# Substitutions at the interface of a nanobody with PupR

The target is the PupR protein of the Pseudomonas syringae group.

Target sequence: MLPGWRDDVLSAQNQPLGDFLRELGRYRPGLLRWEPALENLRVTGSFRLDNTDRVLSLLVASLPVEVQMRTRYWVTLAPRKNISTKNSA

Starting nanobody, numbered sequentially rather than by an antibody scheme: EVQLVESGGGLVQAGESLRLSCAASGSIGEIEVMGWYRQPPGKQREGVAAIILDTLLIYAESVKGRFAISKANAKNTVYLQMNSLRPEDTAVYYCKVHDTRGDYWGQGTQVTVSS

Here is the predicted structure of the unmutated complex.
Amino acid sequence: MLPGWRDDVLSAQNQPLGDFLRELGRYRPGLLRWEPALENLRVTGSFRLDNTDRVLSLLVASLPVEVQMRTRYWVTLAPRKNISTKNSA
Amino acid sequence: EVQLVESGGGLVQAGESLRLSCAASGSIGEIEVMGWYRQPPGKQREGVAAIILDTLLIYAESVKGRFAISKANAKNTVYLQMNSLRPEDTAVYYCKVHDTRGDYWGQGTQVTVSS
Repeated sequence: MLPGWRDDVLSAQNQPLGDFLRELGRYRPGLLRWEPALENLRVTGSFRLDNTDRVLSLLVASLPVEVQMRTRYWVTLAPRKNISTKNSA
Repeated sequence: EVQLVESGGGLVQAGESLRLSCAASGSIGEIEVMGWYRQPPGKQREGVAAIILDTLLIYAESVKGRFAISKANAKNTVYLQMNSLRPEDTAVYYCKVHDTRGDYWGQGTQVTVSS
């Protein structure tokens, strides 16, 4: 029995976003890719590995990126060319 | 309806500091992300810093070590402490909040850093 595997936490300390995304991808089905321009960002902190889809979704929401769906199982993060400023109301 | 009010911008000399604040009010769901973006003159808006679920901090490489993001949960307020400002930090700074319903943006506050 692997101790704590459901409680495993992915931690980062000033880690390039690309390295963080590479590790996150190990806990997801399919292929996760990103364009090199996104590697100018640094991540610090930790999150639980029991919901990687939520973490990825929130990363996309917090960054100037867009999601490109090549197929159902091939997701690419790329810089967003235009950022909407309209509020969702 | 969510309203975001930014404050703290202005004109400063290179090397000086500013602190931006952004208070969220109204019908706020569970806030999952709070952050700061900026739009330099003639350029696209870019990410500066963000806090995700109180657990992850993200900084652009260009501001790491100089800027610090923080928040006050009881006030639904996010701050950006900007130290060692440079002329290239000149931009309109926008607050962004992401809750369970979507994204909300502030109107922006101008920061101008002269050499």

All structures and outcomes here are computed, not measured, and may not reflect real binding.

## CDR1, CDR2 and the target's helix

The first candidate is E32Q+I52L+Y59W. In the binder's CDR1, E32 forms a salt bridge with target R54 and touches target L58. In CDR2, I52 rests against the target's helical L58, L59 and S62, while Y59 makes a backbone hydrogen bond with target R42. The predicted direction for binding is downward, and the starting design is retained. The candidate has no reliable pose, so the loss cannot be traced to a particular contact.

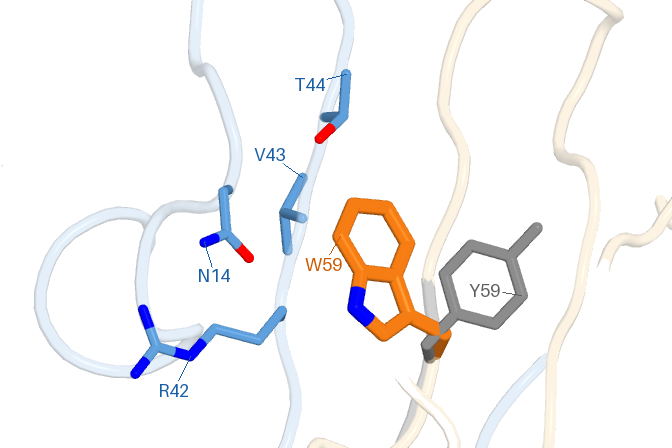
Y59W beside target N14, R42, V43 and T44, with the old side chain gray, the new one orange and target residues blue. Here and below, any dashes link polar atoms that lie close in one sampled model; the text goes by what most predictions agree on, which may be fewer bonds.

I52V+L56R shortens the binder's I52 and puts a charge in place of L56, which lies along target strand residues G45, S46 and F47. It would seem that the pair leaves predicted affinity lower, and it is set aside. No dependable complex emerges. Arginine may be a poor neighbor for target F47, but its effect cannot be separated from that of the valine.

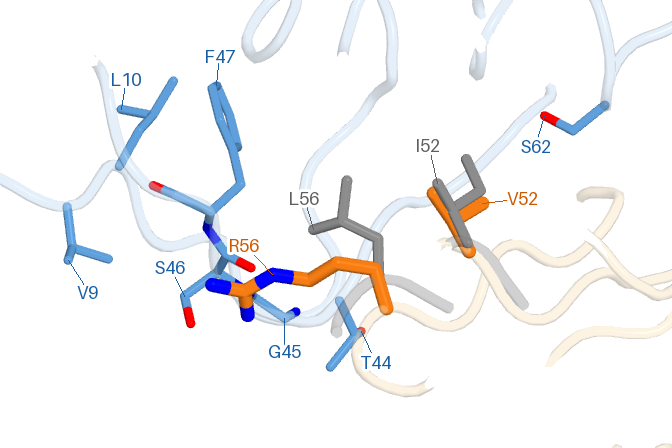
L56R and I52V laid onto the earlier pose, near target G45, S46, F47 and S62.

V33I enlarges a CDR1 residue that touches target L58 and S62. Relative to the best design so far, it does not alter the predicted association, and valine stays. Isoleucine additionally reaches target A61, while framework Y37 loses its contacts with target L63 and P64, so gain and loss may cancel.

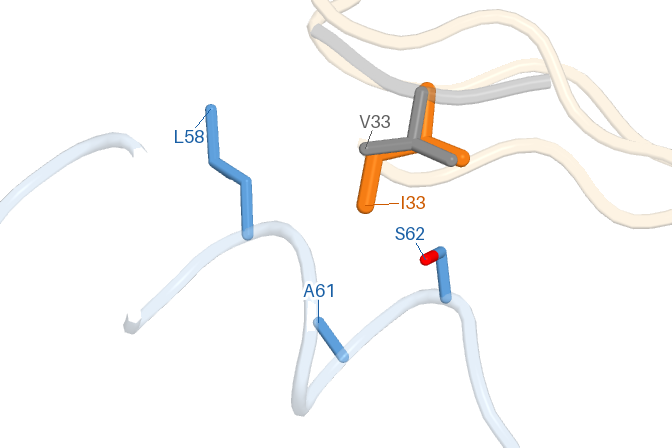
V33I beside target L58, A61 and S62.

L53Y+L57W introduces aromatic rings into CDR2, where L53 leans on target R54 and L58 and L57 pairs with the backbone of target T44. Swapped into the best design so far, the substitutions boost predicted binding, and both are carried forward. Y53 hydrogen-bonds to target R54 and still touches L58, while W57 keeps the backbone bond and also lies against target T44. These additions plausibly outweigh small losses at binder V33 and T55, although neither substitution can be credited alone.

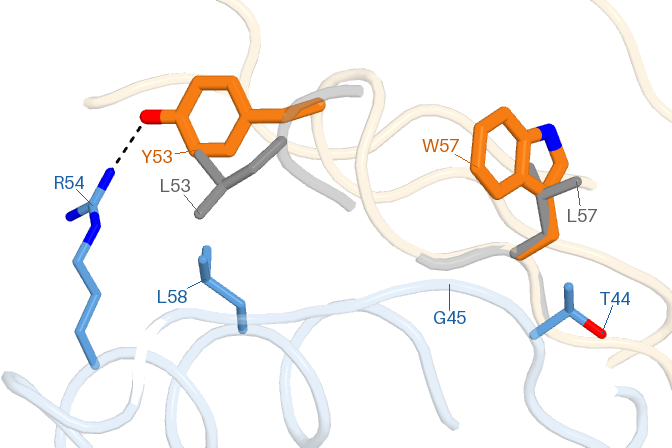
L57W and L53Y with target T44, G45, R54 and L58.

Y59M replaces the binder tyrosine whose backbone bonds to target R42. The computed verdict is an equivalent binder, and tyrosine is retained. Methionine makes the same bond, as is reasonable for an interaction that uses only main-chain atoms.

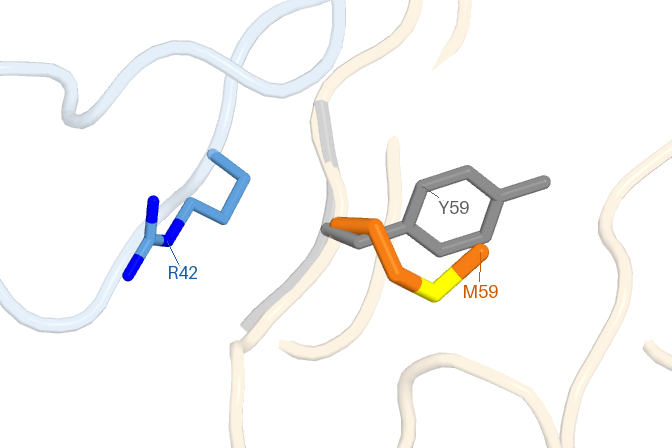
Y59M beside target R42.

## The CDRs along the target's helix and tail

I52G+Y104L removes the binder side chain lying among target F47, L58, L59 and S62, and replaces a CDR3 tyrosine that touches N87 in the target's tail. After these substitutions the nanobody is predicted to bind far more loosely, and neither is kept. Its placement becomes uncertain. Glycine could leave a cavity and make CDR2 more flexible, though Y104L may contribute too.

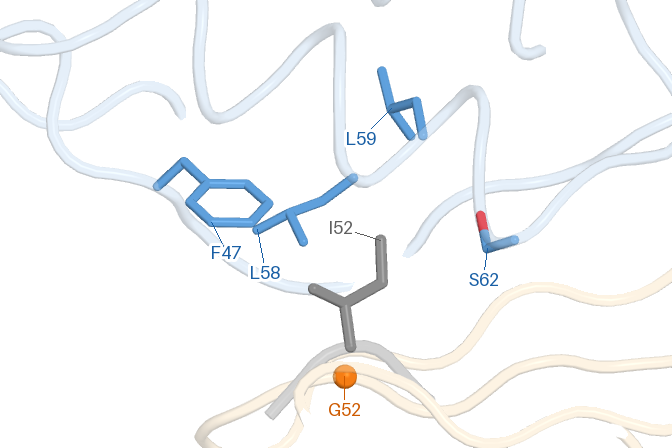
I52G laid onto the earlier pose, among target F47, L58, L59 and S62.

Y53S+T55P+Y104N alters the binder tyrosines that meet target R54, L58 and N87, together with T55, which pairs with the backbone of target S46. Predicted binding moves sharply downward, and the candidate is dropped. No trustworthy pose is available. Proline lacks an amide hydrogen and restricts the backbone, so it might disturb the pairing, but both rings are lost in the same step.

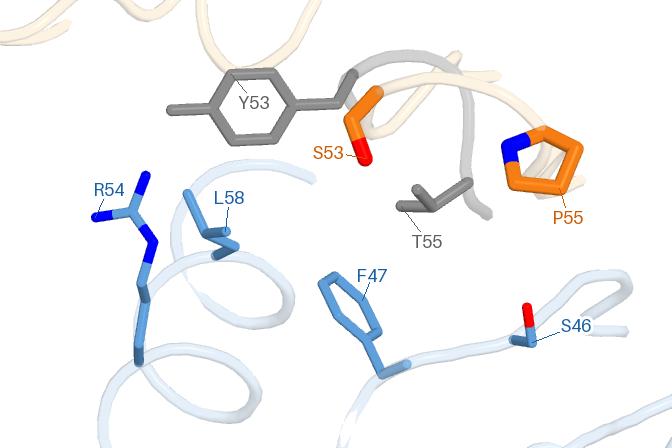
T55P and Y53S laid onto the earlier pose, with target S46, F47, R54 and L58.

V33W+I58D changes binder residues that touch target S62 and L63, respectively. The pair appears to leave computed affinity much lower and is discarded. The model cannot settle on a complex. Placing a carboxylate against a leucine is probably costly, and tryptophan may also crowd the helix.

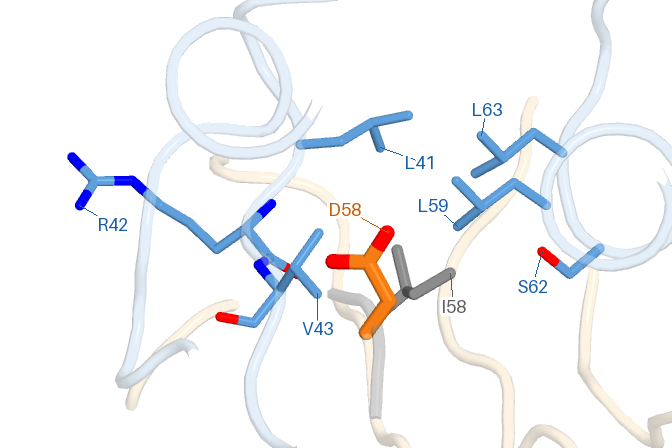
I58D laid onto the earlier pose, near target V43, L59, S62 and L63.

I52F+Y104T puts a ring where binder I52 meets target F47 and the helix, and removes the ring beside target N87. Relative to the best design so far, it greatly weakens the predicted association and is not adopted. The pose is again unresolved. Phenylalanine may be too bulky here, but this candidate, like the one containing I52G, also gives up binder Y104.

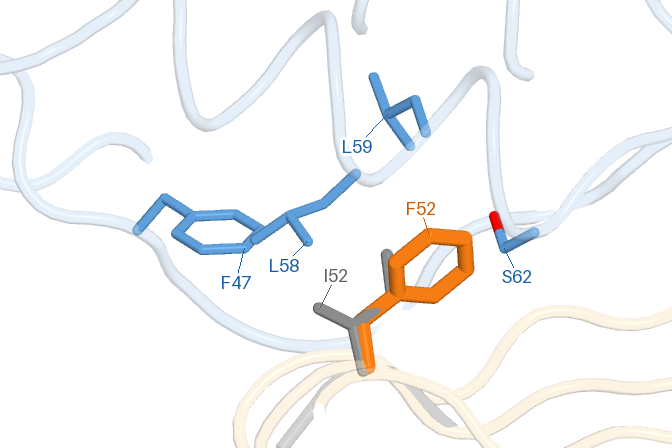
I52F laid onto the earlier pose, among target F47, L58, L59 and S62.

## CDR2 and the target's strand

L56S places a small polar residue where the binder's leucine covers target G45, S46 and F47. Introduced into the best design so far, it greatly boosts predicted binding and is carried forward. Serine hydrogen-bonds to the backbone of target R48, and the pose shifts. Framework Y37 gains contacts with target A61 and I83, whereas binder E32 leaves target R54 and L58, and binder V33 leaves target S62. Because the substitution stands alone, the gain belongs to it. A short hydroxyl side chain probably lets CDR2 sit more favorably along the strand while satisfying an exposed backbone group.

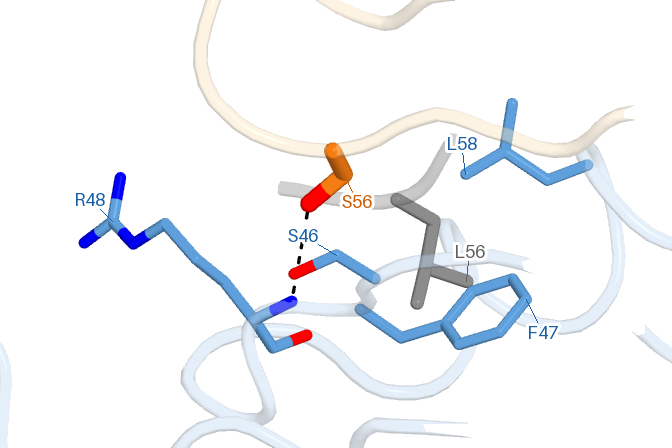
L56S with target S46, F47, R48 and L58, the old binder laid onto the new pose.

Y53L+S56L restores the original leucines where binder Y53 bonds to target R54 and binder S56 to the backbone of target R48. The modelled verdict is a severely impaired binder, so tyrosine and serine remain. The pose shifts again: L56 lies against target F20 and G45 to F47, and L53 against target R54 and L58. Binder E32 recovers its salt bridge, but Y37 loses target A61 and I83. This largely reverses the preceding rearrangement, suggesting that position 56 governs the pose.

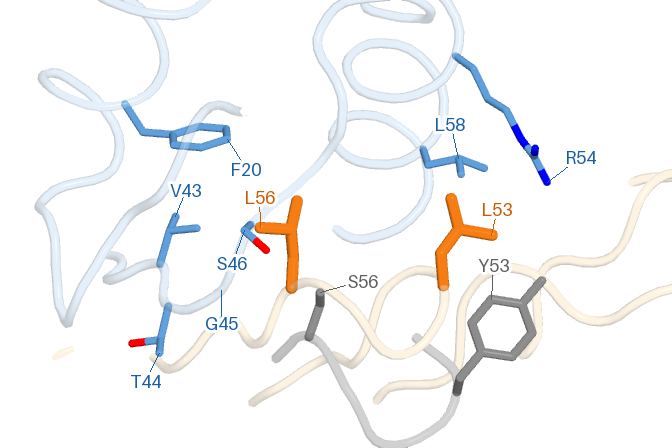
S56L and Y53L with target F20, G45, S46, R54 and L58, the old binder laid onto the new pose.

## The helix face and neighboring charges

V33L+I52T+D103G involves all three CDRs. Binder V33 only grazes target S57, L58 and A61, I52 now meets target R54 and L58, and D103 bonds through its backbone to target S88. After these substitutions the nanobody is expected to bind much more tightly, and all three are carried forward. L33 settles against target S57 and L58, while T52 and G103 preserve their predecessors' contacts. Binder D54 gains a salt bridge with target R48, though it also approaches the like-charged target D50. Leucine's longer reach and the new bridge may both help, but no substitution is isolated.

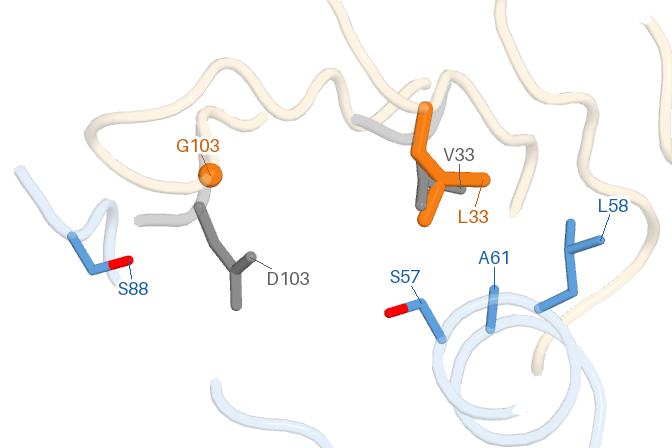
D103G and V33L with target S57, L58, A61 and S88.

D54N+S56N+G102Y neutralizes the binder aspartate that bridges to target R48 and R54, enlarges the serine at the target's R48 backbone, and replaces a glycine that skims target S88. The predicted direction is steeply downward, and the candidate is rejected. N54 loses the salt bridges but bonds to target D50. N56 keeps the backbone bond and touches target F47, R48 and L58, and Y102 reaches target S88 and A89. Lost charge pairing or crowding at position 56 might outweigh these added contacts.

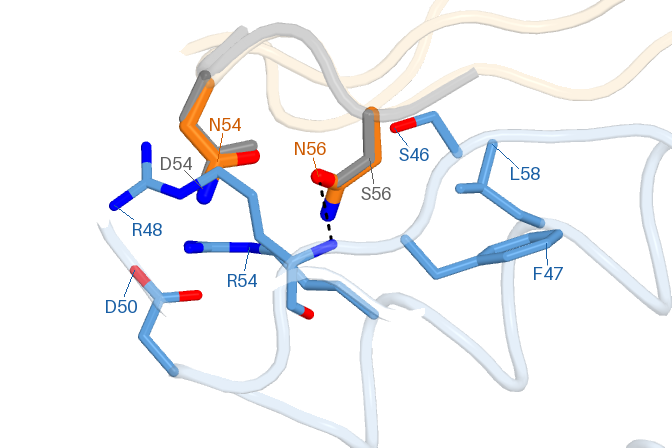
S56N and D54N with target F47, R48, D50, R54 and L58.

L33V+I51R+Y53D changes binder L33, which meets target S57 and L58, I51, which scarcely reaches target L58, and Y53, which rests on target R54. It would seem that the combination leaves modelled affinity lower, and it is not kept. V33 and R51 have the same partners as before, but D53 finds no stable contact, despite the positive charge of target R54. The missing ring may matter, as may an arginine in a position that usually faces the nanobody's core.

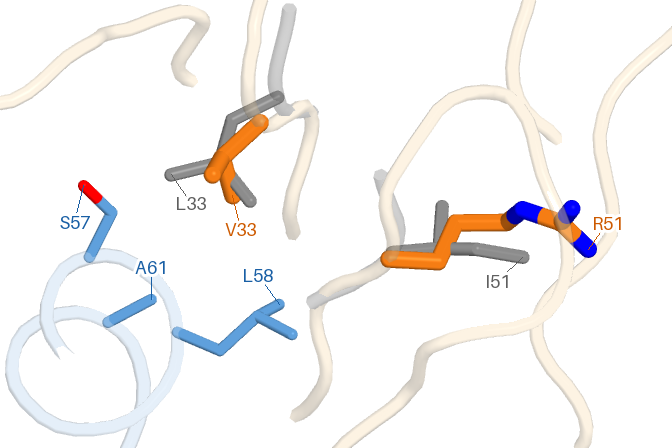
L33V and I51R with target S57, L58 and A61.

## CDR2 and CDR3 at the strand and tail

W57F reduces the binder ring lying over target G45 and S46, at a residue whose backbone pairs with that of S46. Relative to the best design so far, the predicted association is essentially unaltered, and tryptophan stays. Phenylalanine preserves these contacts, although binder E61 loses its hydrogen bonding to target T44. The smaller ring apparently covers the strand adequately.

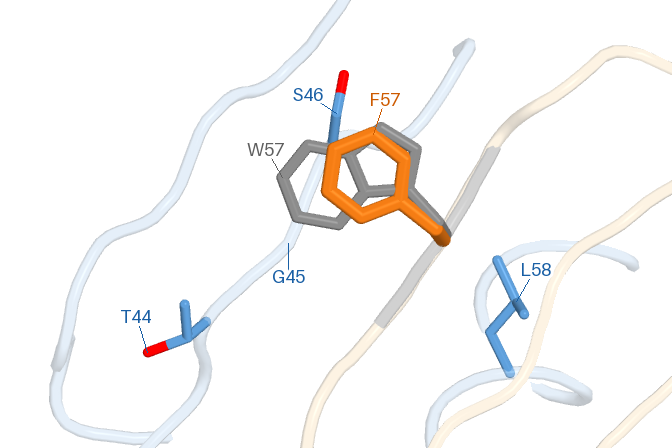
W57F with target T44, G45, S46 and L58.

I51F enlarges a binder residue in only marginal contact with target L58. Swapped into the best design so far, it impairs predicted binding and is set aside. Phenylalanine remains just as peripheral, while binder D54 loses its salt bridge with target R48 and small contacts appear elsewhere. Direct contacts do not explain the result, which may reflect a change in how CDR2 is supported.

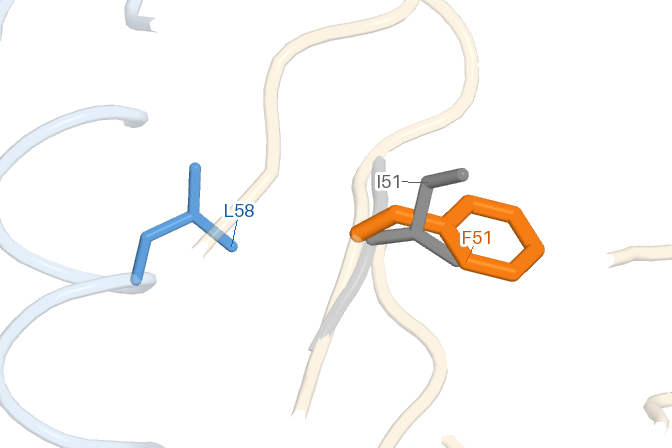
I51F beside target L58.

Y53R+D54A+Y104Q replaces the binder tyrosines touching target R54 and N87, and the aspartate paired with target R48 and R54. The predicted verdict is an equivalent binder, so nothing is carried forward. R53 has no steady partner and A54 only brushes target R48, whereas Q104 retains target N87 and bonds to the backbone of target S88. Either this new bond compensates, or the ring at 53 and the salt bridges contribute less than their appearance suggests.

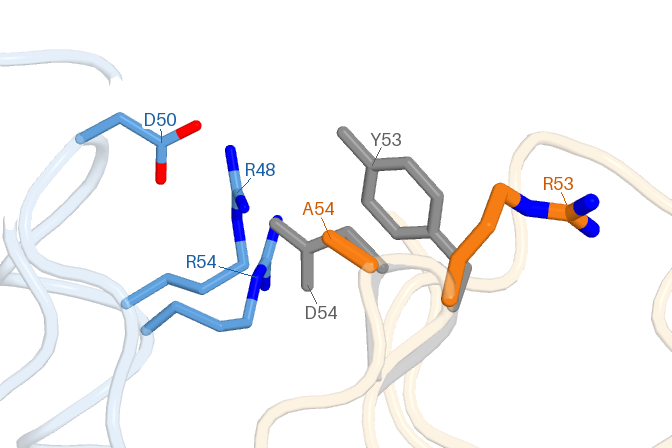
D54A and Y53R with target R48, D50 and R54.

S56R+I58M changes the binder serine bonded to the target's R48 backbone and the isoleucine now seated among target F47, L58, L59 and S62. After these substitutions the nanobody is predicted to bind far more loosely, and both are discarded. No convincing pose is obtained. Arginine is probably too large for this place on the strand, in keeping with the earlier candidate containing L56R, although methionine may also fit poorly.

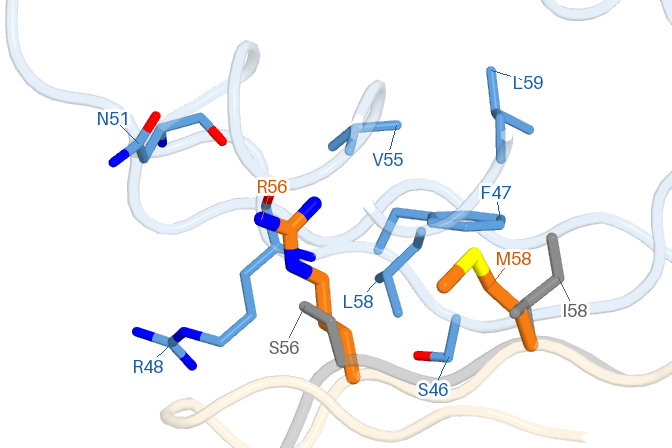
I58M and S56R laid onto the earlier pose, near target S46, F47, R48, L58 and L59.

G103Y adds a ring to the CDR3 residue whose backbone bonds to target S88. Predicted binding moves in neither direction, and glycine is retained. Tyrosine preserves the hydrogen bonding and adds contact with target N87 and S88, which suggests that this position works chiefly through its main chain.

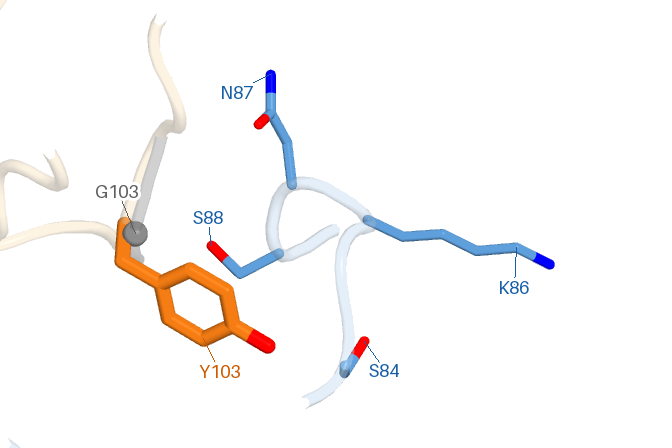
G103Y with target S84, K86, N87 and S88.

## The interface as a whole

The best design overall is V33L+I52T+L53Y+L56S+L57W+D103G. Its interface is modelled with confidence, and it is predicted to bind far better than the starting nanobody.

Final sequence: EVQLVESGGGLVQAGESLRLSCAASGSIGEIELMGWYRQPPGKQREGVAAITYDTSWIYAESVKGRFAISKANAKNTVYLQMNSLRPEDTAVYYCKVHDTRGGYWGQGTQVTVSS

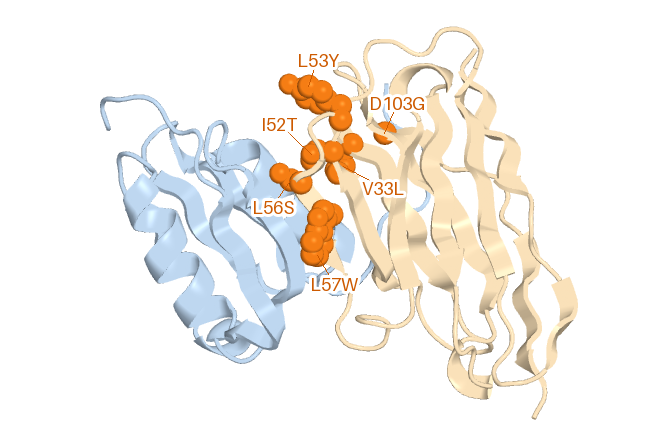
The final complex, with the target pale blue, the binder pale orange and side chains that differ from the start as orange spheres.

The predictions favor a binder whose CDR2 runs along the target strand from T44 to R48, with backbone pairing at binder positions 57 and 59. The clearest preference is for a small hydrogen-bonding residue, serine, at binder position 56. Position 57 accepts either tryptophan or phenylalanine. Beside it, hydrophobic I58 covers target F47, L58, L59 and S62. Binder L33, T52 and Y53 complete the contact with the helix, although each was adopted only in combination. The target's tail is held by the backbone of binder position 103, where glycine and tyrosine serve equally, and by Y104 and framework residues including Y37 and W105.

The predictions disfavor leucine at binder position 56 and phenylalanine at 51. With less certainty, since the substitutions came in groups, they also disfavor arginine or asparagine at 56, arginine at 51, aspartate or methionine at 58, proline at 55, tryptophan at 33, and glycine or phenylalanine at 52. Salt bridges to target R48 and R54 appear negotiable, and the modelled complexes seem to depend more on a close fit along the strand and helix.